Substitutions in an antibody Fv against a Legionella nuclease-domain protein

The binder covers a helix, a neighbouring strand and nearby loops on a PD-(D/E)XK nuclease domain-containing protein from Legionella. This surface mixes nonpolar side chains, charged groups and accessible backbone. All structures and binding outcomes here are computed, with nothing measured at the bench.

Target sequence: MKQGGSYANSSGGVLEGLVEFALTKKGFTVVRYKDWKLNPSSYGEELLLKNVPYEGLYKHASATEFVLMSKAYNLNTRIECKWQQVSGSVDEKLPYLFLNCSEKMMEPHIIILLDGGGAKPGAIEWLRDACEKFNIKEASTSKRKIDLMTHVTHNQF

Starting Fv: VH: QVQLVQSGAEVKKPGASVKVSCKVSGYNIGILGTHWVRQAPGKGLEWMGGFYSVYEGAIYAQKFQGRVTMTEDTSTDTAYMELSSLRSEDTAVYYCATSKDYSVTSTRFDPWGQGTLVTVSS VL: QSVVTQPPSVSAAPGQKVTISCSGSSSKIGQYDVSWYQQLPGTAPKLLIYDDDERASGIPDRFSGSKSGTSATLGITGLQTGDEADYYCGTYDSRLKDLVFGGGTKLTVL

Predicted starting complex, target first:
């Protein structure tokens, strides 16, 4: 279908909105990390925290779009969203992203959401292979996992 | 130029249902979402819910959960809000509005329909 | 009672400046993006400000938005008689998991 208007030009929030929609439908509370941190008990145990900080590889403050926390489902999952409509900038950033996921993010489960159609197949294949190798290596030790999700729909959550 | 044109005023008895339509022109309804906000006479704005077209689903305000259904027909670019088990307290002007944001935490609604008066009286 | 509080009314003379506040029962209001709406008598609401401080298309720069850690504020300078309207803030309430509007502020231009 042909599309028009300002919506078609606002691609940066599609993956973030998808995660928010899916988890809101499942009863999760969407709250910014900085607000949650000030009074964690006031938000319950089923949380989708937004803009959650971590220290990146270069020791700079960084953040991912979400951390998903659930007592009922035993979840502690960091979620990074990458939307790329044209080839180039994301492809070159995938190795850096993977290294941050594997070395700097502390959550036991990390999900990388990659969509928009623009990332090169070889870059996606490299990233998928890197995640698989990490998961195999970590299965007998930390049991940490990094999952790559592409062609994302709200039903996958 | 995007325009939202709503169906005409309705008079209903308590216990009935009402279905208000909102036809969108100049814009493909399947890209963004449509939200519904009502305003009782002399009162403020009350969000009822939104249908998020790109996610093919709705989120309803807690107050209306179980009584409201929001749908769309992309072939006619028309959004619908149906409210059941009407009470006199449901007398209000019902507005549709287009979401300008993918986020479910956003109140960025532009433009709005002209409103539909629904009167519930015995 | 609205979860989000606005003064019920404000007034000022043409050419003057007013501010309209939007606050919650705790420091939760202004924790999410805030929108501001103008509703002229007998008409649908019109978006003025979104994302705390971004003007909607076609809105003159005498309308401005700002947010502190505890509240959001709509500022209107150079008041005109045509600005006489009801004004609403909108935001997200994470406890209700609902979008919410403030109770509204009636601006009178005297």
């Amino acid at each position: 279908m042909k599309q028009g208007g300002s919506y078609a030009n606002s691609s940066g929030g599609v993956l973030e909105g998808l995660v928010e929609f899916a988890l809101t439908k499942k009863g999760f509370t969407v709250v910014r990390y900085k607000d949650w941190k000030l009074n964690p008990s006031s938000y319950g145990e089923e949380l989708l925290l937004k803009n959650v900080p971590y220290e990146g590889l270069y020791k700079h403050a960084s953040a991912t779009e979400f951390v998903l926390m659930s007592k009922a489902y035993n979840l502690n999952t960091r979620i990074e969203c990458k939307w790329q409509q044209v080839s180039g900038s994301v492809d070159e950033k995938l190795p850096y992203l993977f290294l941050n996921c594997s070395e700097k993010m502390m959550e036991p489960h990390i999900i990388i959401l990659l969509d928009g159609g623009g990332a090169k197949p070889g870059a996606i294949e490299w990233l998928r292979d890197a995640c698989e190798k990490f998961n195999i290596k970590e299965a007998s030790t930390s049991k940490r996992k990094i999952d790559l999700m592409t062609h994302v729909t709200h039903n996958q959550f | 130029q995007v325009q939202l044109v709503q169906s005409g005023a309705e008079v209903k008895k308590p216990g009935a249902s009402v279905k208000v339509s909102c036809k969108v022109s100049g814009y493909n309804i399947g890209i963004l979402g449509t939200h519904w906000v009502r305003q009782a006479p002399g009162k403020g704005l009350e969000w009822m819910g939104g249908f998020y077209s790109v996610y093919e689903g709705a989120i309803y305000a807690q107050k209306f959960q179980g009584r409201v259904t929001m749908t769309e027909d992309t072939s006619t670019d028309t959004a619908y809000m149906e409210l059941s088990s009407l009470r006199s307290e449901d007398t209000a002007v019902y507005y549709c509005a287009t979401s300008k944001d993918y986020s479910v935490t956003s109140t960025r609604f532009d433009p709005w329909g002209q409103g539909t008066l629904v009167t519930v009286s015995s | 009672q609205s979860v989000v509080t606005q003064p019920p009314s404000v007034s000022a003379a043409p050419g003057q400046k007013v501010t309209i506040s939007c606050s919650g029962s705790s420091s939760k209001i202004g924790q999410y993006d805030v929108s501001w709406y103008q509703q002229l008598p007998g008409t649908a609401p019109k978006l003025l400000i979104y994302d705390d401080d971004e003007r909607a298309s076609g809105i003159p720069d005498r309308f401005s938005g700002s947010k502190s850690g505890t509240s959001a504020t709509l500022g209107i300078t150079g008041l005109q008689t045509g600005d006489e309207a009801d004004y609403y803030c909108g935001t997200y309430d994470s406890r209700l998991k609902d979008l919410v509007f403030g109770g509204g502020t009636k601006l009178t231009v005297l």

Binder residues carry H: for the heavy chain or L: for the light chain, and unprefixed residues belong to the target. Numbering runs sequentially along each chain. Each variant is made from, and compared with, the best design so far.

1. Q: Would L:p.Arg95Ser tighten or loosen the grip on the target? A: Tighten it, the prediction says. Neither the long, charged arginine nor the small serine keeps a steady target contact from this CDR-L3 position, so the contacts do not explain the gain. The serine is carried forward.

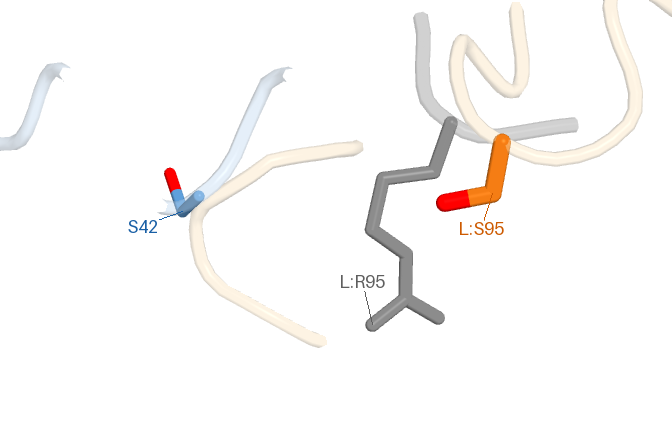
L:p.Arg95Ser is shown with target Ser42, the old side chain in gray, the new one in orange and the target in blue. In every panel, a dashed line is a polar contact in that particular model; only those that persist from model to model count as bonds in the text.

2. Q: Does the H:p.Tyr55Arg variant still hold onto the target as well as before? A: No, it is predicted to hold on far less well. In CDR-H2, the tyrosine lies against Gly17, Leu18 and Phe21 and hydrogen-bonds to the backbone of Val14 and Leu18, while its own backbone bonds to His154. With arginine, the binder cannot be placed reliably. A flexible, charged chain is probably a poor substitute for a ring on this nonpolar helix face. Tyrosine stays.

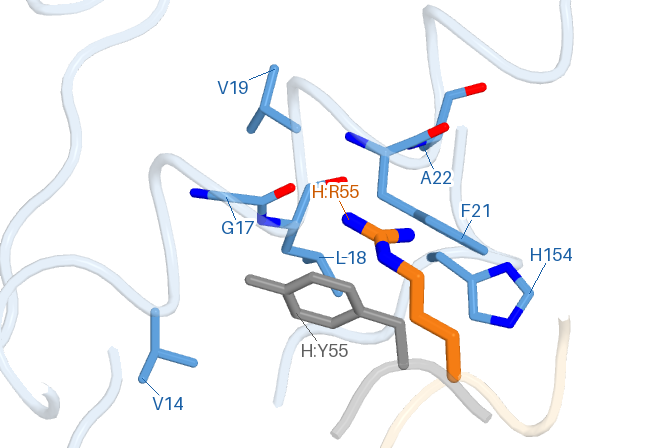
H:p.Tyr55Arg is laid onto the earlier design's pose, with target Val14, Gly17, Leu18, Phe21 and His154.

3. Q: Is L:p.Gln31Ala tolerated without loss of affinity? A: Yes, and predicted affinity even improves. The CDR-L1 glutamine rests against Asp35 and Tyr43 and hydrogen-bonds to the latter. Alanine gives up Tyr43, keeps Asp35 and makes a backbone hydrogen bond to Arg32. A shorter side chain may let the loop settle more comfortably against the strand. Alanine joins L:Ser95 in the best design so far.

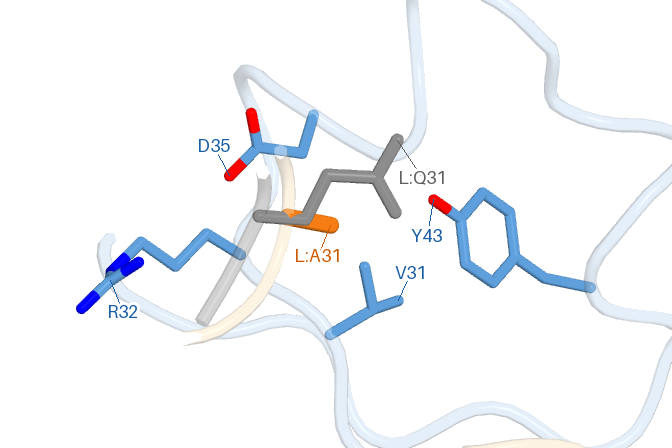
L:p.Gln31Ala is shown with target Val31, Arg32, Asp35 and Tyr43.

4. Q: Suppose someone swapped in H:p.Ser103Arg. Would that be an upgrade for binding? A: No, a large predicted downgrade. The CDR-H3 serine hydrogen-bonds to Glu20. Arginine might seem a natural partner for that acid, yet it only grazes Glu20, Tyr7 and Lys50. The binder shifts, bringing H:Ile59 against Lys25 and L:Ser27 against Tyr43. The arginine is probably too long to use the serine's bonding geometry, and it is dropped.

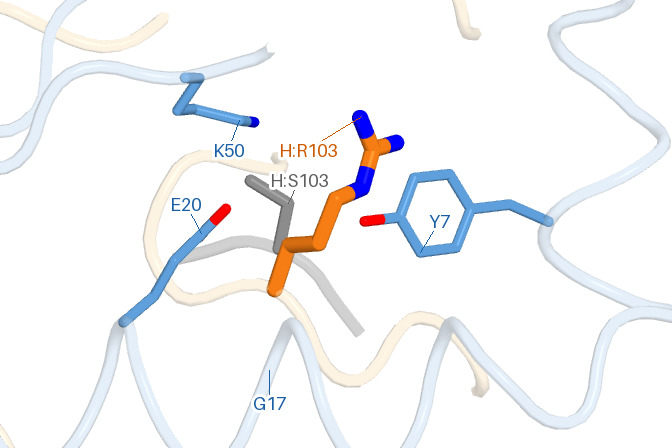
H:p.Ser103Arg is shown with target Tyr7, Gly17, Glu20 and Lys50.

5. Q: Would H:p.Thr105Phe make the grip tighter or looser? A: Looser, by prediction. This CDR-H3 threonine sits against Val30, and phenylalanine reaches both Val30 and Glu20. But the pose moves, breaking the bond from H:Ser103 to Glu20 and those from H:Tyr55 to the backbone of Val14 and Leu18. The ring seems to gain its extra contact by pushing other residues out of position. Threonine is kept.

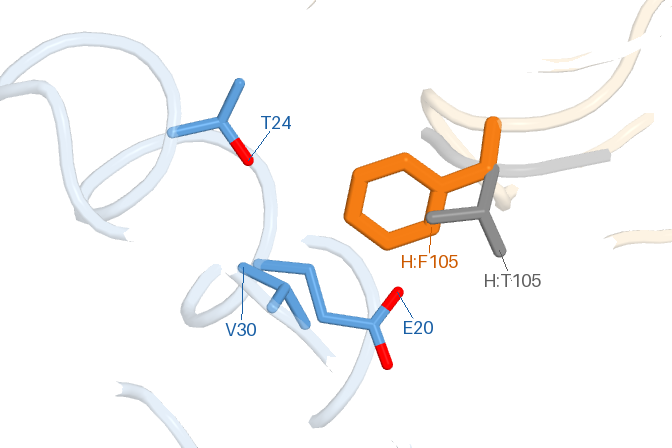
H:p.Thr105Phe is shown with target Glu20, Thr24 and Val30.

6. Q: Does the L:p.Gly30Ala variant hold on as well as before? A: Yes, about as well, in the model. The CDR-L1 glycine just brushes Asp35, whereas alanine makes a backbone hydrogen bond to Arg32. The loop apparently has room for a methyl group, but the added bond brings no clear benefit, so glycine remains.

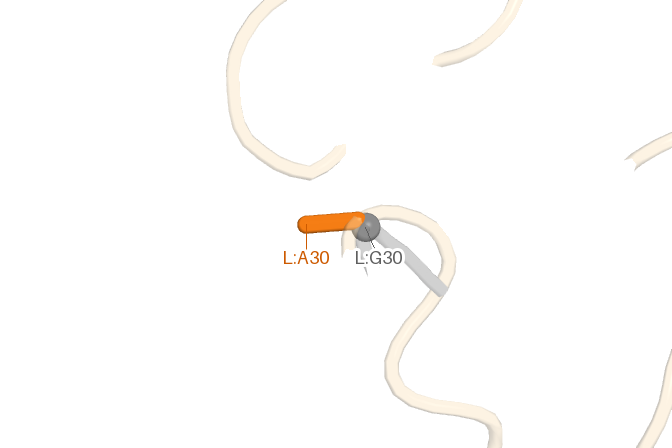
L:p.Gly30Ala is shown with no target residue close enough to be drawn.

7. Q: Can the binder take L:p.Tyr32Gly without losing affinity? A: No, computed affinity falls. This CDR-L1 tyrosine covers Val30 and Val31 and hydrogen-bonds to the backbone of Val30. Glycine keeps no lasting contact, and as the binder shifts, L:Ala31 loses Arg32 and Asp35. New hydrogen bonds from L:Ser26 to Ser42 and Tyr43, and packing of L:Tyr92 on Val30, do not compensate. The ring likely anchors its loop on the strand, and it is retained.

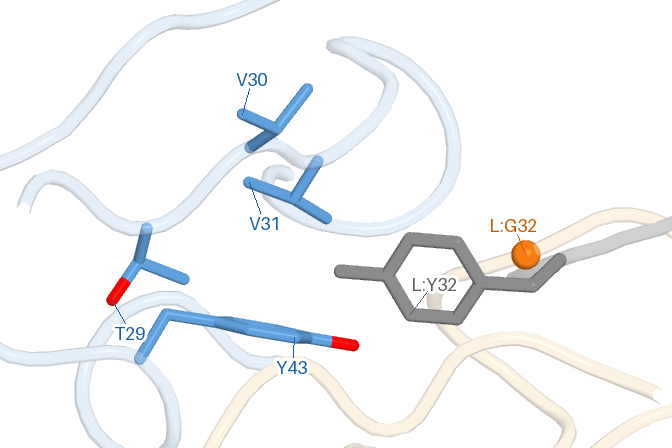
L:p.Tyr32Gly is shown with target Thr29, Val30, Val31 and Tyr43.

8. Q: Suppose H:p.Val104Phe were swapped in. Would that be an upgrade? A: No, the model gives a steep downgrade. The CDR-H3 valine nestles against Glu20 and Phe21, and its backbone hydrogen-bonds to Glu20. Phenylalanine leaves the complex without a trustworthy pose. Both side chains are hydrophobic, so size or shape is the likely problem where the loop runs this close to the helix. Valine stays.

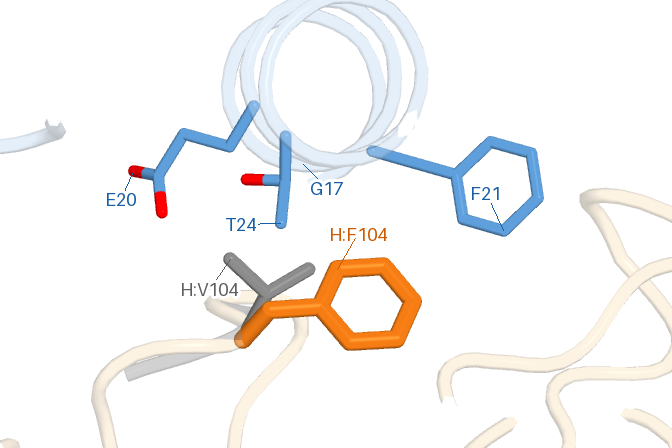
H:p.Val104Phe is shown with target Gly17, Glu20, Phe21 and Thr24.

9. Q: Would H:p.Ile59Arg tighten or loosen the hold? A: Loosen it greatly, the model predicts. The CDR-H2 isoleucine packs against Phe21 and Thr24, and with arginine no dependable binding arrangement emerges. A positive charge plausibly suits neither the nonpolar contact nor nearby Lys25. The substitution is discarded.

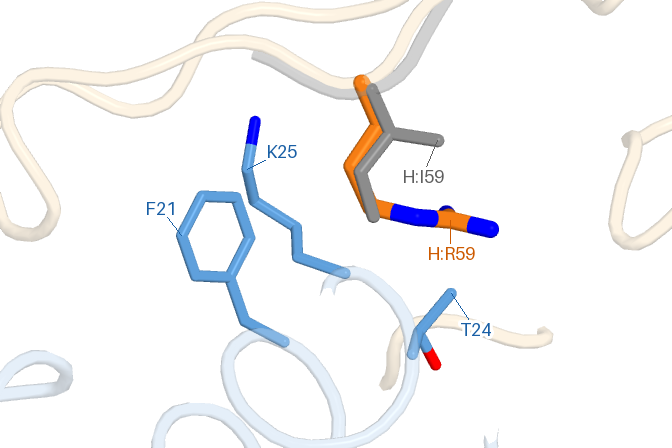
H:p.Ile59Arg is laid onto the earlier design's pose, with target Phe21, Thr24 and Lys25.

10. Q: Does the H:p.Val104His variant still hold onto the target as well? A: No, its predicted hold is much weaker. Histidine touches Glu20 and Thr24 and hydrogen-bonds to Thr24, which L:Lys97 now also reaches. However, valine's Phe21 contact and backbone bond to Glu20 are gone. H:Ser103 also loses its bond to Glu20, H:Ile59 leaves Thr24, and H:Thr105 leaves Val30. Taken with phenylalanine, this suggests a space too small for a ring, polar or not. Valine again remains.

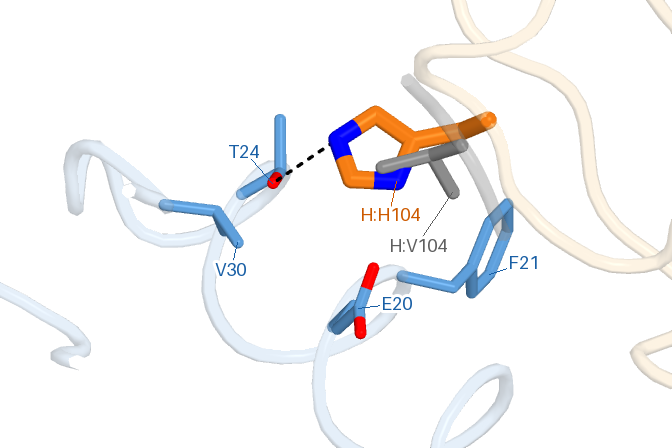
H:p.Val104His is shown with target Glu20, Phe21, Thr24 and Val30.

11. Q: Is L:p.Ser27Tyr tolerated without loss of affinity? A: Yes, with predicted affinity about unchanged. The CDR-L1 serine has no steady partner on the target, and tyrosine merely skims Ser42 and Tyr43, while L:Gly30 gains a backbone bond to Arg32. At the rim, a large ring probably finds room but little to grip. It is not carried forward.

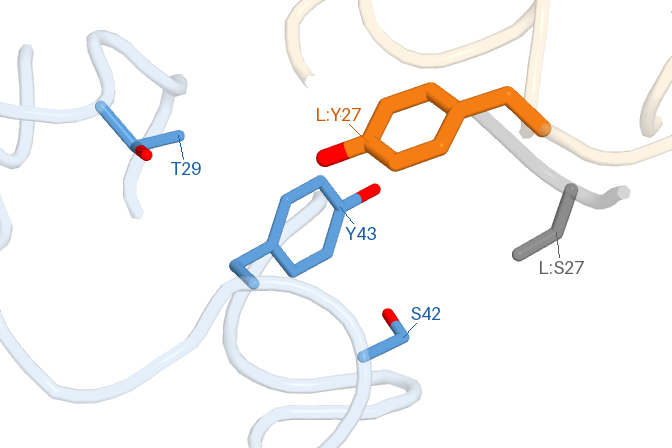
L:p.Ser27Tyr is shown with the old binder laid onto the new pose, alongside target Thr29, Ser42 and Tyr43.

12. Q: Suppose someone introduced H:p.Tyr102His. Would that be an upgrade for binding? A: No, a major downgrade is predicted. The CDR-H3 tyrosine lies over Gly13 and Val14, and the histidine variant cannot be positioned with confidence. Glycine leaves a flat surface that suits a broad ring, and the smaller, more polar histidine may cover it poorly. Tyrosine is kept.

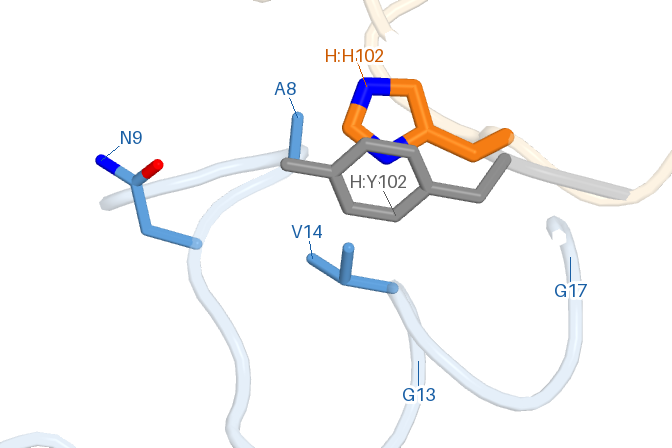
H:p.Tyr102His is laid onto the earlier design's pose, with target Asn9, Gly13, Val14 and Gly17.

13. Q: Would H:p.Ser103His tighten or loosen the grip? A: Loosen it, according to the model. Histidine preserves serine's hydrogen bond to Glu20 and adds packing against it, but H:Tyr55 trades its bond to the Val14 backbone for one to the Gly17 backbone. As with arginine, extra bulk here seems to disturb the surrounding fit, even when the bond survives. Serine stays.

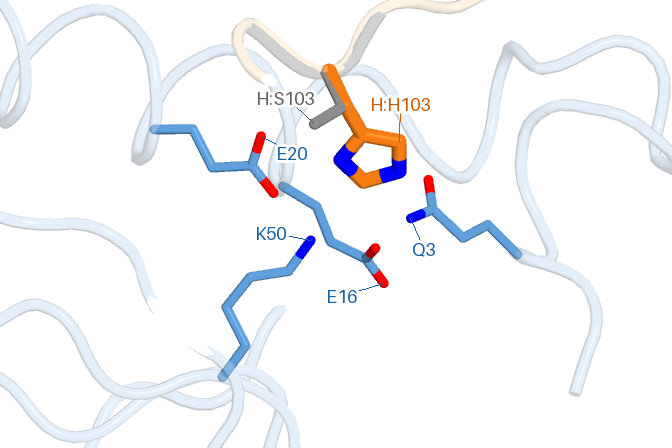
H:p.Ser103His is shown with target Gln3, Glu16, Glu20 and Lys50.

14. Q: Does the H:p.Gly33Val variant hold onto the target as well as before? A: Yes, and it is predicted to hold even better. Neither residue makes steady target contact from this CDR-H1 position. Elsewhere, L:Lys97 gains packing on Thr29 and H:Tyr102 loses Gly13. Valine might stiffen or support the loops, though the contacts leave the cause open. It is carried forward.

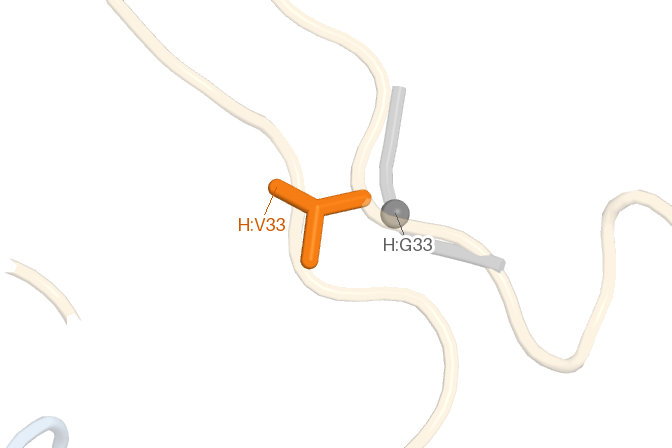
H:p.Gly33Val is shown with no target residue near enough to be drawn.

The best design overall combines L:p.Arg95Ser, L:p.Gln31Ala and H:p.Gly33Val. It is predicted to bind far better than the starting Fv, with a confidently modelled interface.

Final Fv: VH: QVQLVQSGAEVKKPGASVKVSCKVSGYNIGILVTHWVRQAPGKGLEWMGGFYSVYEGAIYAQKFQGRVTMTEDTSTDTAYMELSSLRSEDTAVYYCATSKDYSVTSTRFDPWGQGTLVTVSS VL: QSVVTQPPSVSAAPGQKVTISCSGSSSKIGAYDVSWYQQLPGTAPKLLIYDDDERASGIPDRFSGSKSGTSATLGITGLQTGDEADYYCGTYDSSLKDLVFGGGTKLTVL

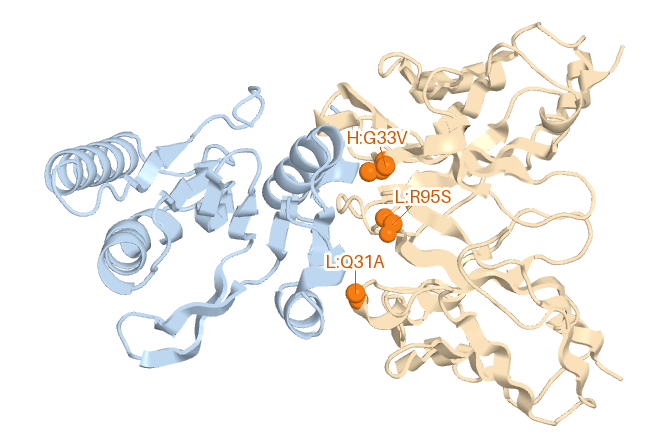
The whole final complex is shown with the target in pale blue, the binder in pale orange and side chains that differ from the start as orange spheres.

So what does this target want from a binder? Along the helix from Val14 to Lys25, the predictions favor tyrosines at H:55 and H:102, nonpolar packing on Phe21 from H:Ile59 and H:Val104, and a small hydrogen-bond donor at H:103 for Glu20. On the strand, they favor compact H:Thr105 against Val30, L:Tyr32 across Val30 and Val31, and a short side chain at L:31, whose backbone meets Arg32. Away from direct contact, they prefer L:Ser95 and H:Val33, while the changes tried at L:27 and L:30 matter little.

The predictions argue against extra bulk at H:103 to H:105, arginine at H:55 or H:59, histidine at H:102 and removing the ring at L:32. An added contact is of little use here if it unsettles the existing fit.